Biochemist: An arginine on one of the target's helices sits between a glutamate and a loop bearing a phenylalanine. That is our site, on a NIPSNAP family protein from an unclassified Amycolatopsis, and the binder is a nanobody.

The target sequence is: MITCVVDYVIDPAKITEFERFAHAWMRLVAREGGAHHGYFLPAEGASDEARALFSFESLAAYEQYRALFGVDPEFIAADRIRDESGCVVRYRRTFLRPLLPDDD

The starting nanobody is: QVQLVESGGGLVQAGGSLRLSCAASGSTFNIRPMGWYRQAPGKQREVVATSVSGGLTIYADSVKGRFTISRDNDKNTVDLQMNNLKPEDTADYYCRADKDLGWLGEKYYWGQGTQVTVSS

Structure prediction before any mutation:
């Protein structure tokens, strides 16, 4: 299993548009067999930092999902929310190996 | 800016073979995946095969065992060997490269395409 962490710098004045983008993207990750762990929005401290976490069974599964970027109509529509509103200033992906609590 | 140039398309009989080649030029650092997509008339563009720089390869189910993707990271090229071609493989074939720009996000680059026609 691999976890993707997306670090966002957002425009705080456009938080509503960012939330619409986030809801669309959570659905797309789930559609493609990923587990979305949520978007985490500014609460205290920096007003312009957000984070999303989602997981796939493998890097291969992630790359199958990624192959839809720029070709799948729903992915294009979700990107348009971000691109037309300017709610995301920049972002960066990090791939981590999850260490989860035991299910004892 | 990245430019992609495809070659190797053409007309071939069913059961035959073709090798497609794609070369990337320009600002080619941080290209992570390169791959081949295809689009038949009236259909959506679909992934055929993807090669990630770490040696990982991914194939569409319809081409597994018949197509082989290979990548040369030094030359920034990606080739698609297509064997046992079928009429349903007829399409425009497009090379794609994804560039990781770190905090600037990602950018997708497409070639202009090369036509493959498989006659029965």

How do they meet?

Structural biologist: All structures and outcomes here are computed, and none has been checked by experiment. Numbering runs sequentially along each chain, without an antibody scheme. That arginine is the target's R66. The binder's CDR1 and CDR2 face its helix, the framework covers target residues A67, V71 and P73, and CDR3 reaches the strand carrying R90 to R93. Each design is compared with the reference, the best so far.

Biochemist: What does F29S do in the binder's CDR1?

Structural biologist: Predicted affinity is essentially unchanged. Neither side chain makes steady contact with the target, which probably explains the indifference. The starting design remains the reference.

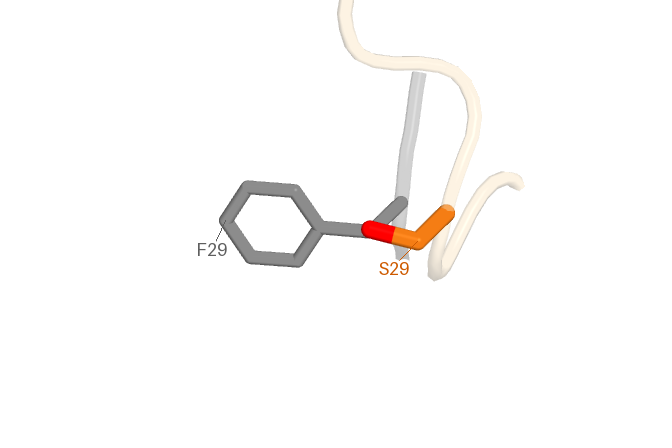
F29S, with no target residue close enough to draw; close-ups show old side chains in gray, new ones in orange and target residues in blue. These views use one predicted model apiece and draw its polar contacts as dashes; the text follows the consensus of the predictions, so the two can differ.

Biochemist: And L104F+G105S+E106A in CDR3?

Structural biologist: This is a poorer predicted binder. F104 gains packing on the target's Y91 and R93 and a backbone hydrogen bond with Y91, which S105 only grazes. But alanine cannot keep E106's salt bridges to the target's R66 and R93, and the binder's R32 loses its bridge to E63. The lost charge pairs may outweigh the new packing.

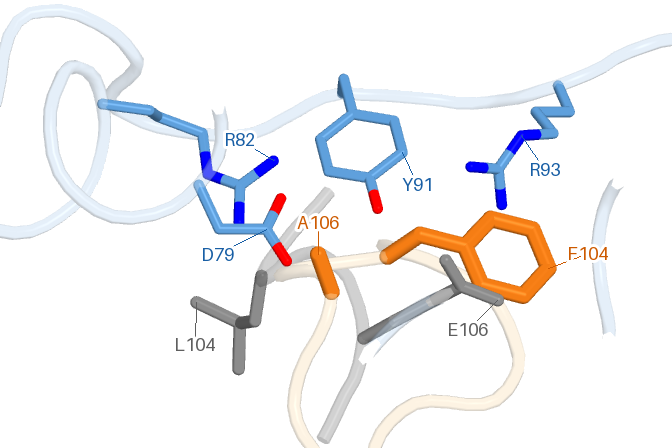
E106A and L104F near target D79, R82, Y91 and R93, with the old binder laid onto the new pose.

Biochemist: What about P33V+L56F+D98Y?

Structural biologist: It is expected to be a much weaker binder, with no reliable placement on the target. In the reference, P33 brushes the target's E63 and R66, L56 rests on A60, and D98 pairs with R66. Trading that acid for a bulky ring could hurt, but the three effects cannot be separated.

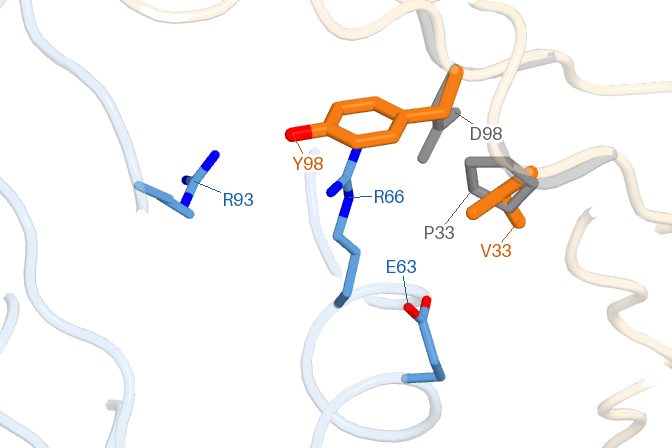
D98Y and P33V laid onto the earlier pose, near target E63, R66 and R93.

Biochemist: How does P33R+G102V+L104E fare?

Structural biologist: Predicted affinity increases, and this becomes the reference. Where proline hardly reached, R33 in CDR1 forms a salt bridge with the target's E63 and lies against R66 despite their like charge. The binder's D100 takes over pairing with R66 from D98 and E106. V102 has no steady contact in this model and E104 only skims the target's Y91, so R33 is the likeliest contributor, though it is not isolated.

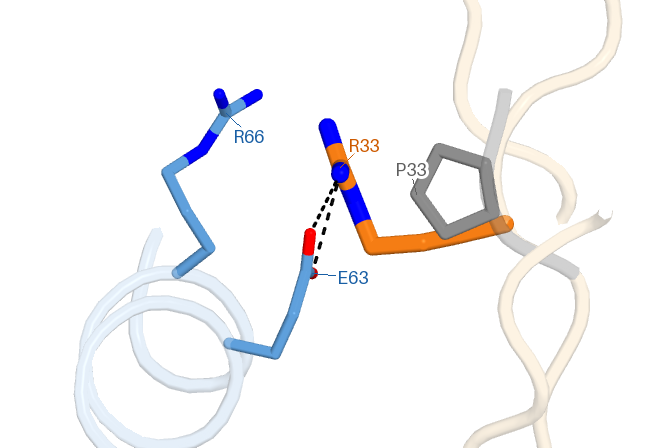
P33R beside target E63 and R66.

Biochemist: What follows from V52A+R96V+Y108V?

Structural biologist: Binding is predicted to stay about level, so the reference stands. A52 still touches the target's E63, but the CDR3 valines give up R96's backbone hydrogen bond to the target's F69 and Y108's packing on it. The binder's R33 loses its salt bridge, while D98 replaces D100 opposite R66. The contacts don't explain why these losses cost so little.

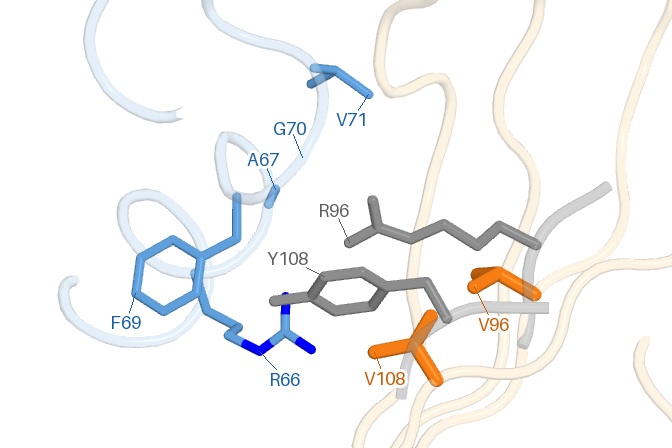
R96V and Y108V near target R66, A67, F69, G70 and V71.

Biochemist: And E106D alone?

Structural biologist: It is a better predicted binder and the new reference. The glutamate bridged to the target's R93 but lay near the like-charged D79. Aspartate, one methylene shorter, bridges to both R66 and R93 and hydrogen-bonds to Y91 through its backbone. The shorter reach seems to seat the charge between the arginines and away from the target's acid.

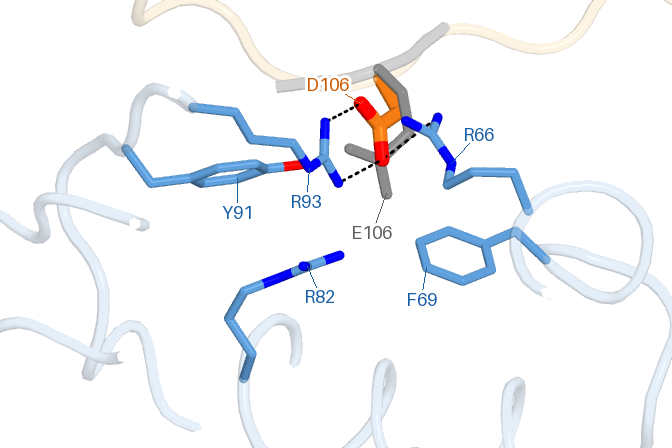
E106D among target R66, F69, R82, Y91 and R93.

Biochemist: How about V52L+E104G+D106T?

Structural biologist: Predicted affinity decreases sharply, and no dependable complex emerges. Threonine lacks the charge D106 offers the target's two arginines, a plausible cause. A larger residue at 52, against the target's E63, or a more flexible CDR3 with G104 could also contribute.

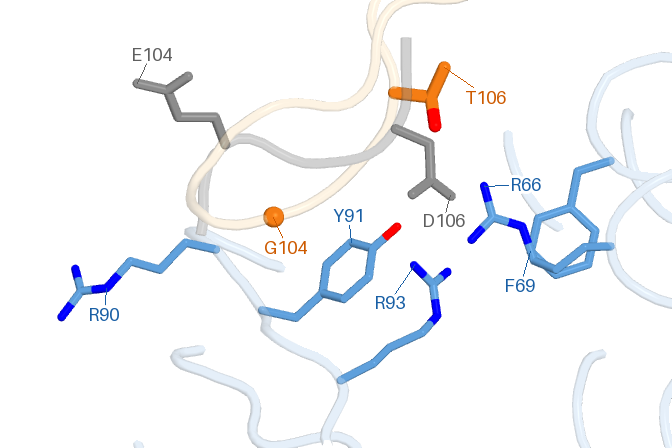
D106T and E104G with target R66, F69, R90, Y91 and R93.

Biochemist: What comes of I58S+D106I+Y108E?

Structural biologist: The combination is predicted to impair binding severely, leaving the pose uncertain. It removes the CDR2 isoleucine that covers the target's A60, E63 and Q64, the acid between R66 and R93, and the ring on F69. Any of these could matter.

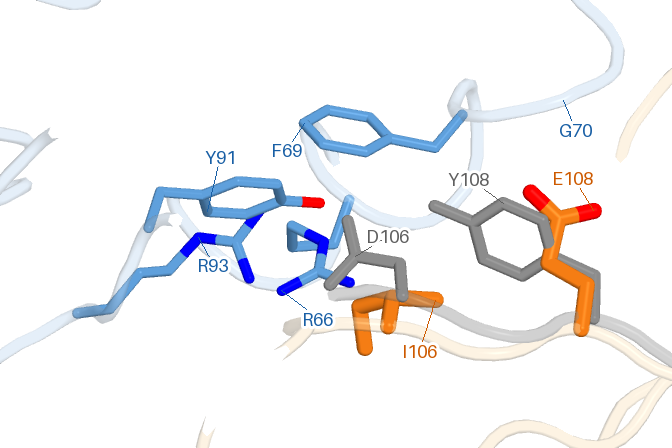
D106I and Y108E laid onto the earlier pose, near target R66, F69, G70, Y91 and R93.

Biochemist: And R33N+R96F+W103E?

Structural biologist: That gives a poorer predicted binder. W103 in CDR3 spreads over the target's V9, R90, Y91 and R92, with a backbone hydrogen bond to Y91, whereas glutamate just grazes R90. N33 loses the bridge to the target's E63, and F96 swaps the bond to F69 for packing on V71. Losing the broad indole surface probably accounts for some of the decline.

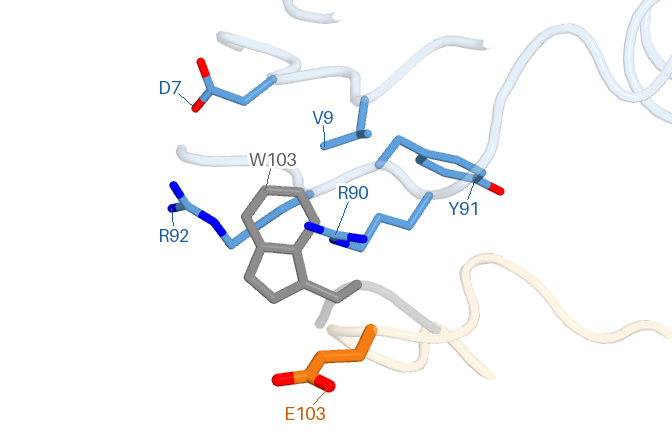
W103E facing target D7, V9, R90, Y91 and R92.

Biochemist: What happens with L56P+R96Q+E104D?

Structural biologist: It is expected to be a far weaker binder. P56 keeps leucine's contacts with the target's L59, A60 and E63. Q96 and D104 make no steady contact, and the binder's R33 comes away from R66. The bond from R96 to the target's F69 goes too, but an earlier design tolerates that. Proline might strain CDR2, though the contacts don't explain so large a drop.

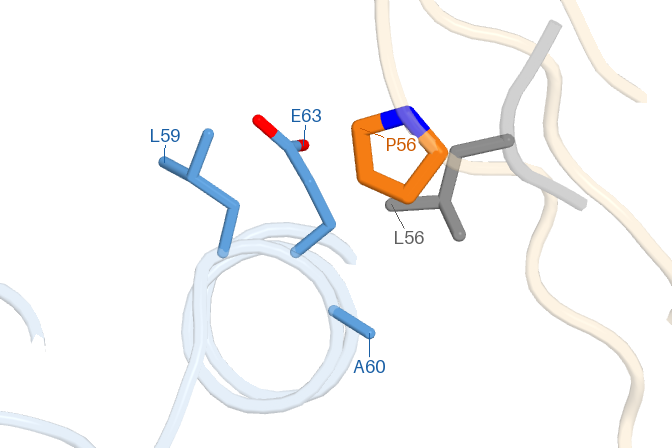
L56P against target L59, A60 and E63.

Biochemist: What about L56A+W103Y+G105N?

Structural biologist: Predicted affinity decreases. A56 no longer reaches the target's helix, and Y103, though aromatic, only brushes R90 on the strand. N105 gains packing on the target's Y91, apparently too little to offset two shrunken patches.

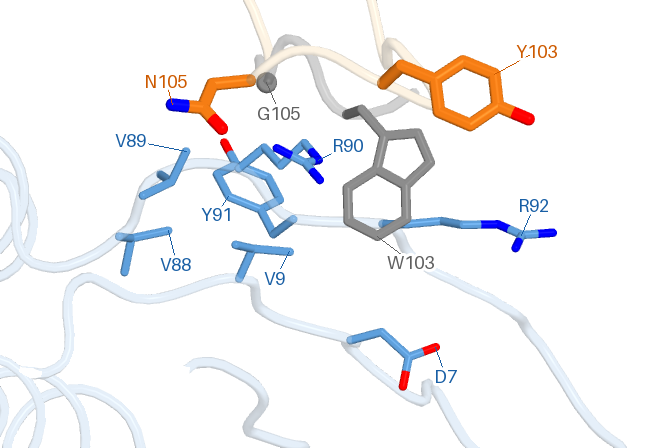
W103Y and G105N near target D7, V9 and V88 to R92.

Biochemist: And R33G+R96P+G105F?

Structural biologist: This is a much poorer predicted binder, with no trustworthy pose. Glycine removes the side chain pairing with the target's E63, proline may distort the base of CDR3, and phenylalanine adds bulk beside the target's Y91. Their shares are unknown.

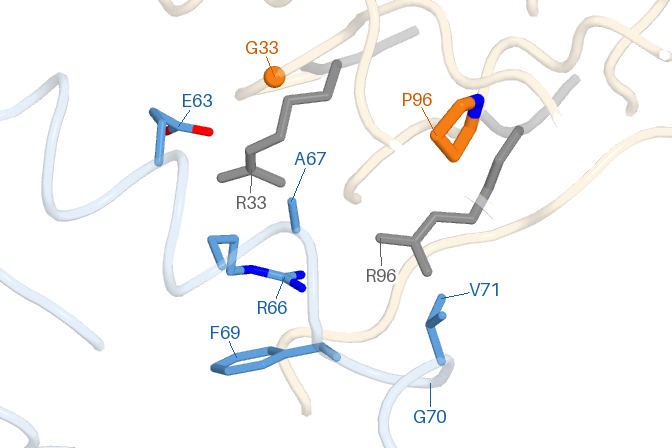
R96P and R33G with target E63, R66, A67, F69, G70 and V71.

Biochemist: What does V102A do?

Structural biologist: It leaves predicted binding much the same, and the reference is kept. In the current reference V102 leans on the target's R92, while alanine merely grazes Y91 and R92. That packing appears dispensable.

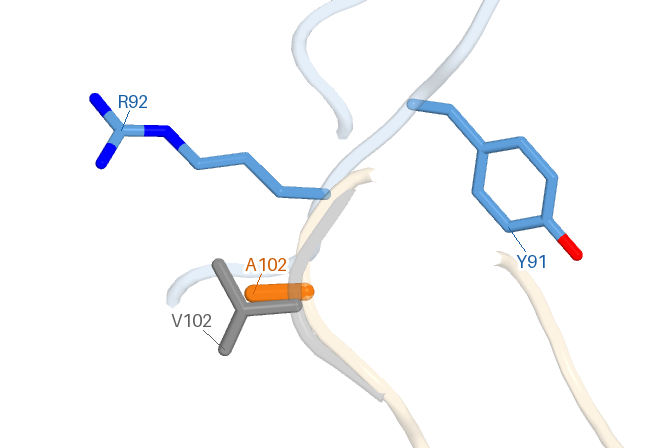
V102A beside target Y91 and R92.

Biochemist: And Y108N?

Structural biologist: The replacement is predicted to impair binding. Tyrosine lies against the target's F69, and asparagine makes no steady contact. Since valine was tolerated here alongside other replacements, the trouble may be a small polar group at this hydrophobic spot, beyond the loss of the ring.

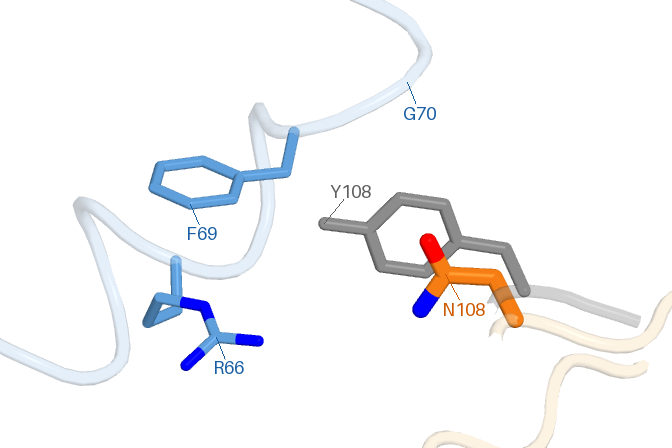
Y108N near target R66, F69 and G70.

Biochemist: How does R33K+D106E+Y108W compare?

Structural biologist: Predicted affinity decreases steeply, although each replacement is conservative. K33 keeps the bridge to the target's E63 but not the packing on R66. E106 reaches both target arginines, and W108 covers F69 and G70. The binder's W103 loses its backbone bond to Y91, and R32 approaches the like-charged R66. These shifts suggest a poorer fit, without fully explaining the size of the fall.

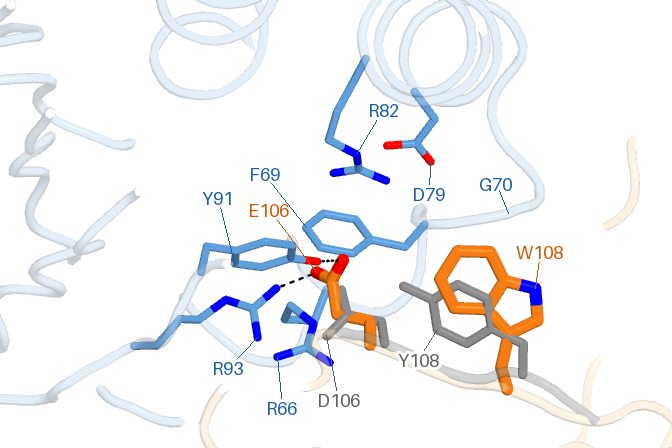
D106E and Y108W among target R66, F69, G70, D79, R82, Y91 and R93.

Biochemist: What about G105A?

Structural biologist: No real change in binding is predicted, so the reference holds. Both residues make only glancing contact with the target's Y91, and there seems to be room for a methyl group.

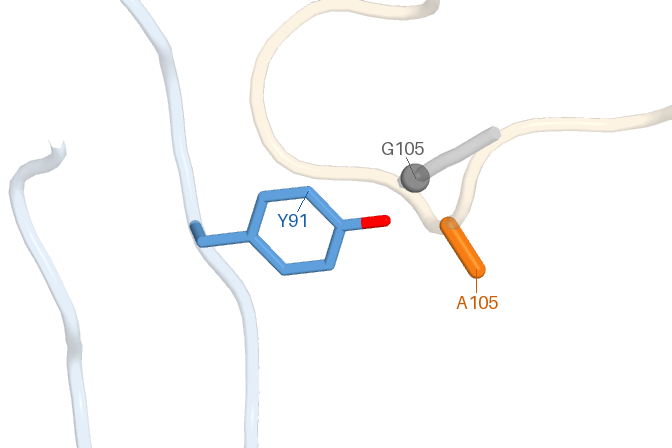
G105A next to target Y91.

Biochemist: And V102Y+W103A+G105I?

Structural biologist: It is expected to be a weaker binder. Y102 adds a hydrogen bond to the target's R92, and I105 packs against R82 and Y91, but A103 retains only a touch of R90. The neighbours' gains apparently cannot replace the tryptophan.

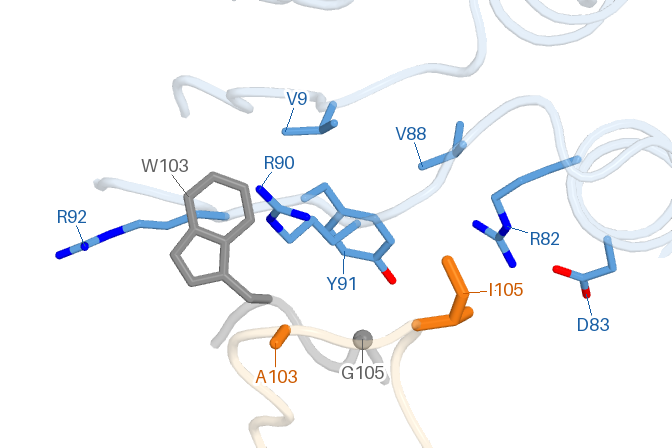
W103A and G105I near target V9, R82, D83, V88, R90, Y91 and R92.

Biochemist: What does I58T do in CDR2?

Structural biologist: Predicted affinity holds about steady, and the reference stays. Threonine, also beta-branched, keeps contact with the target's E63 and Q64 but loses A60. The binder's Y59 gains a backbone hydrogen bond to Q64, which may compensate.

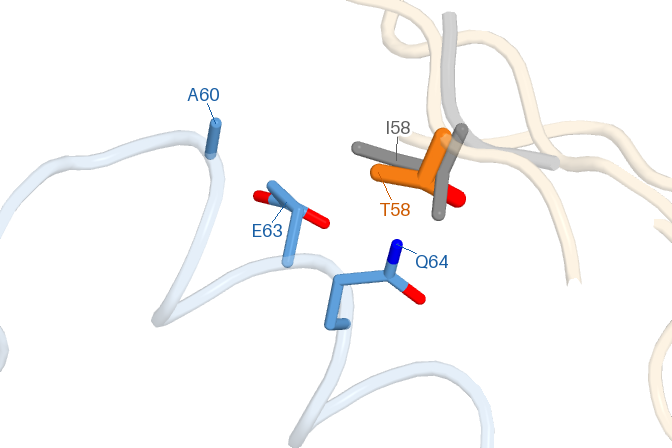
I58T against target A60, E63 and Q64.

Biochemist: Which design is best overall?

Structural biologist: The one carrying P33R+G102V+L104E+E106D. It is a far better predicted binder than the start, with a confidently modelled interface.

Its sequence is: QVQLVESGGGLVQAGGSLRLSCAASGSTFNIRRMGWYRQAPGKQREVVATSVSGGLTIYADSVKGRFTISRDNDKNTVDLQMNNLKPEDTADYYCRADKDLVWEGDKYYWGQGTQVTVSS

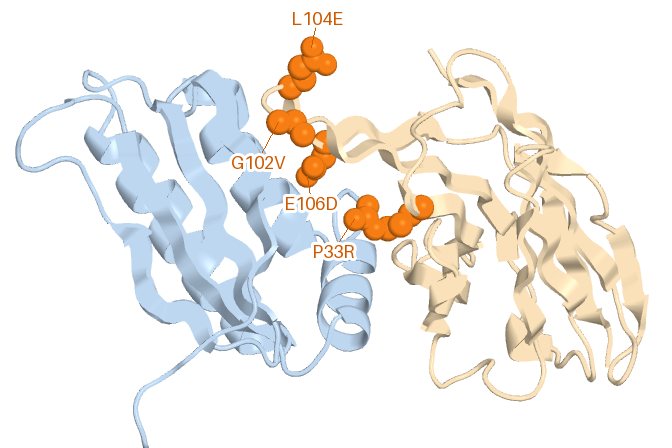
The final complex, with the target pale blue, the binder pale orange and side chains that differ from the start as orange spheres.

Biochemist: So what does this target want from a binder?

Structural biologist: The predictions favor a short acid at binder position 106, between the target's R66 and R93, with D100 also meeting R66. They favor tryptophan at 103 across the target's strands and arginine at 33 opposite E63, though neither is tested alone. Tyrosine at 108 suits the target's F69. The binder's V52, L56 and I58 cover the helix, while framework residues Y37, R45 and W110 surround the target's V71.

Serine at 29, threonine at 58 and alanine at 102 or 105 are each tolerated. The clearest things to avoid are lengthening the acid at 106 and placing asparagine at 108. Every design that removes the charge at 106, replaces W103 or introduces a CDR proline is also a poorer predicted binder, though each carries other replacements too.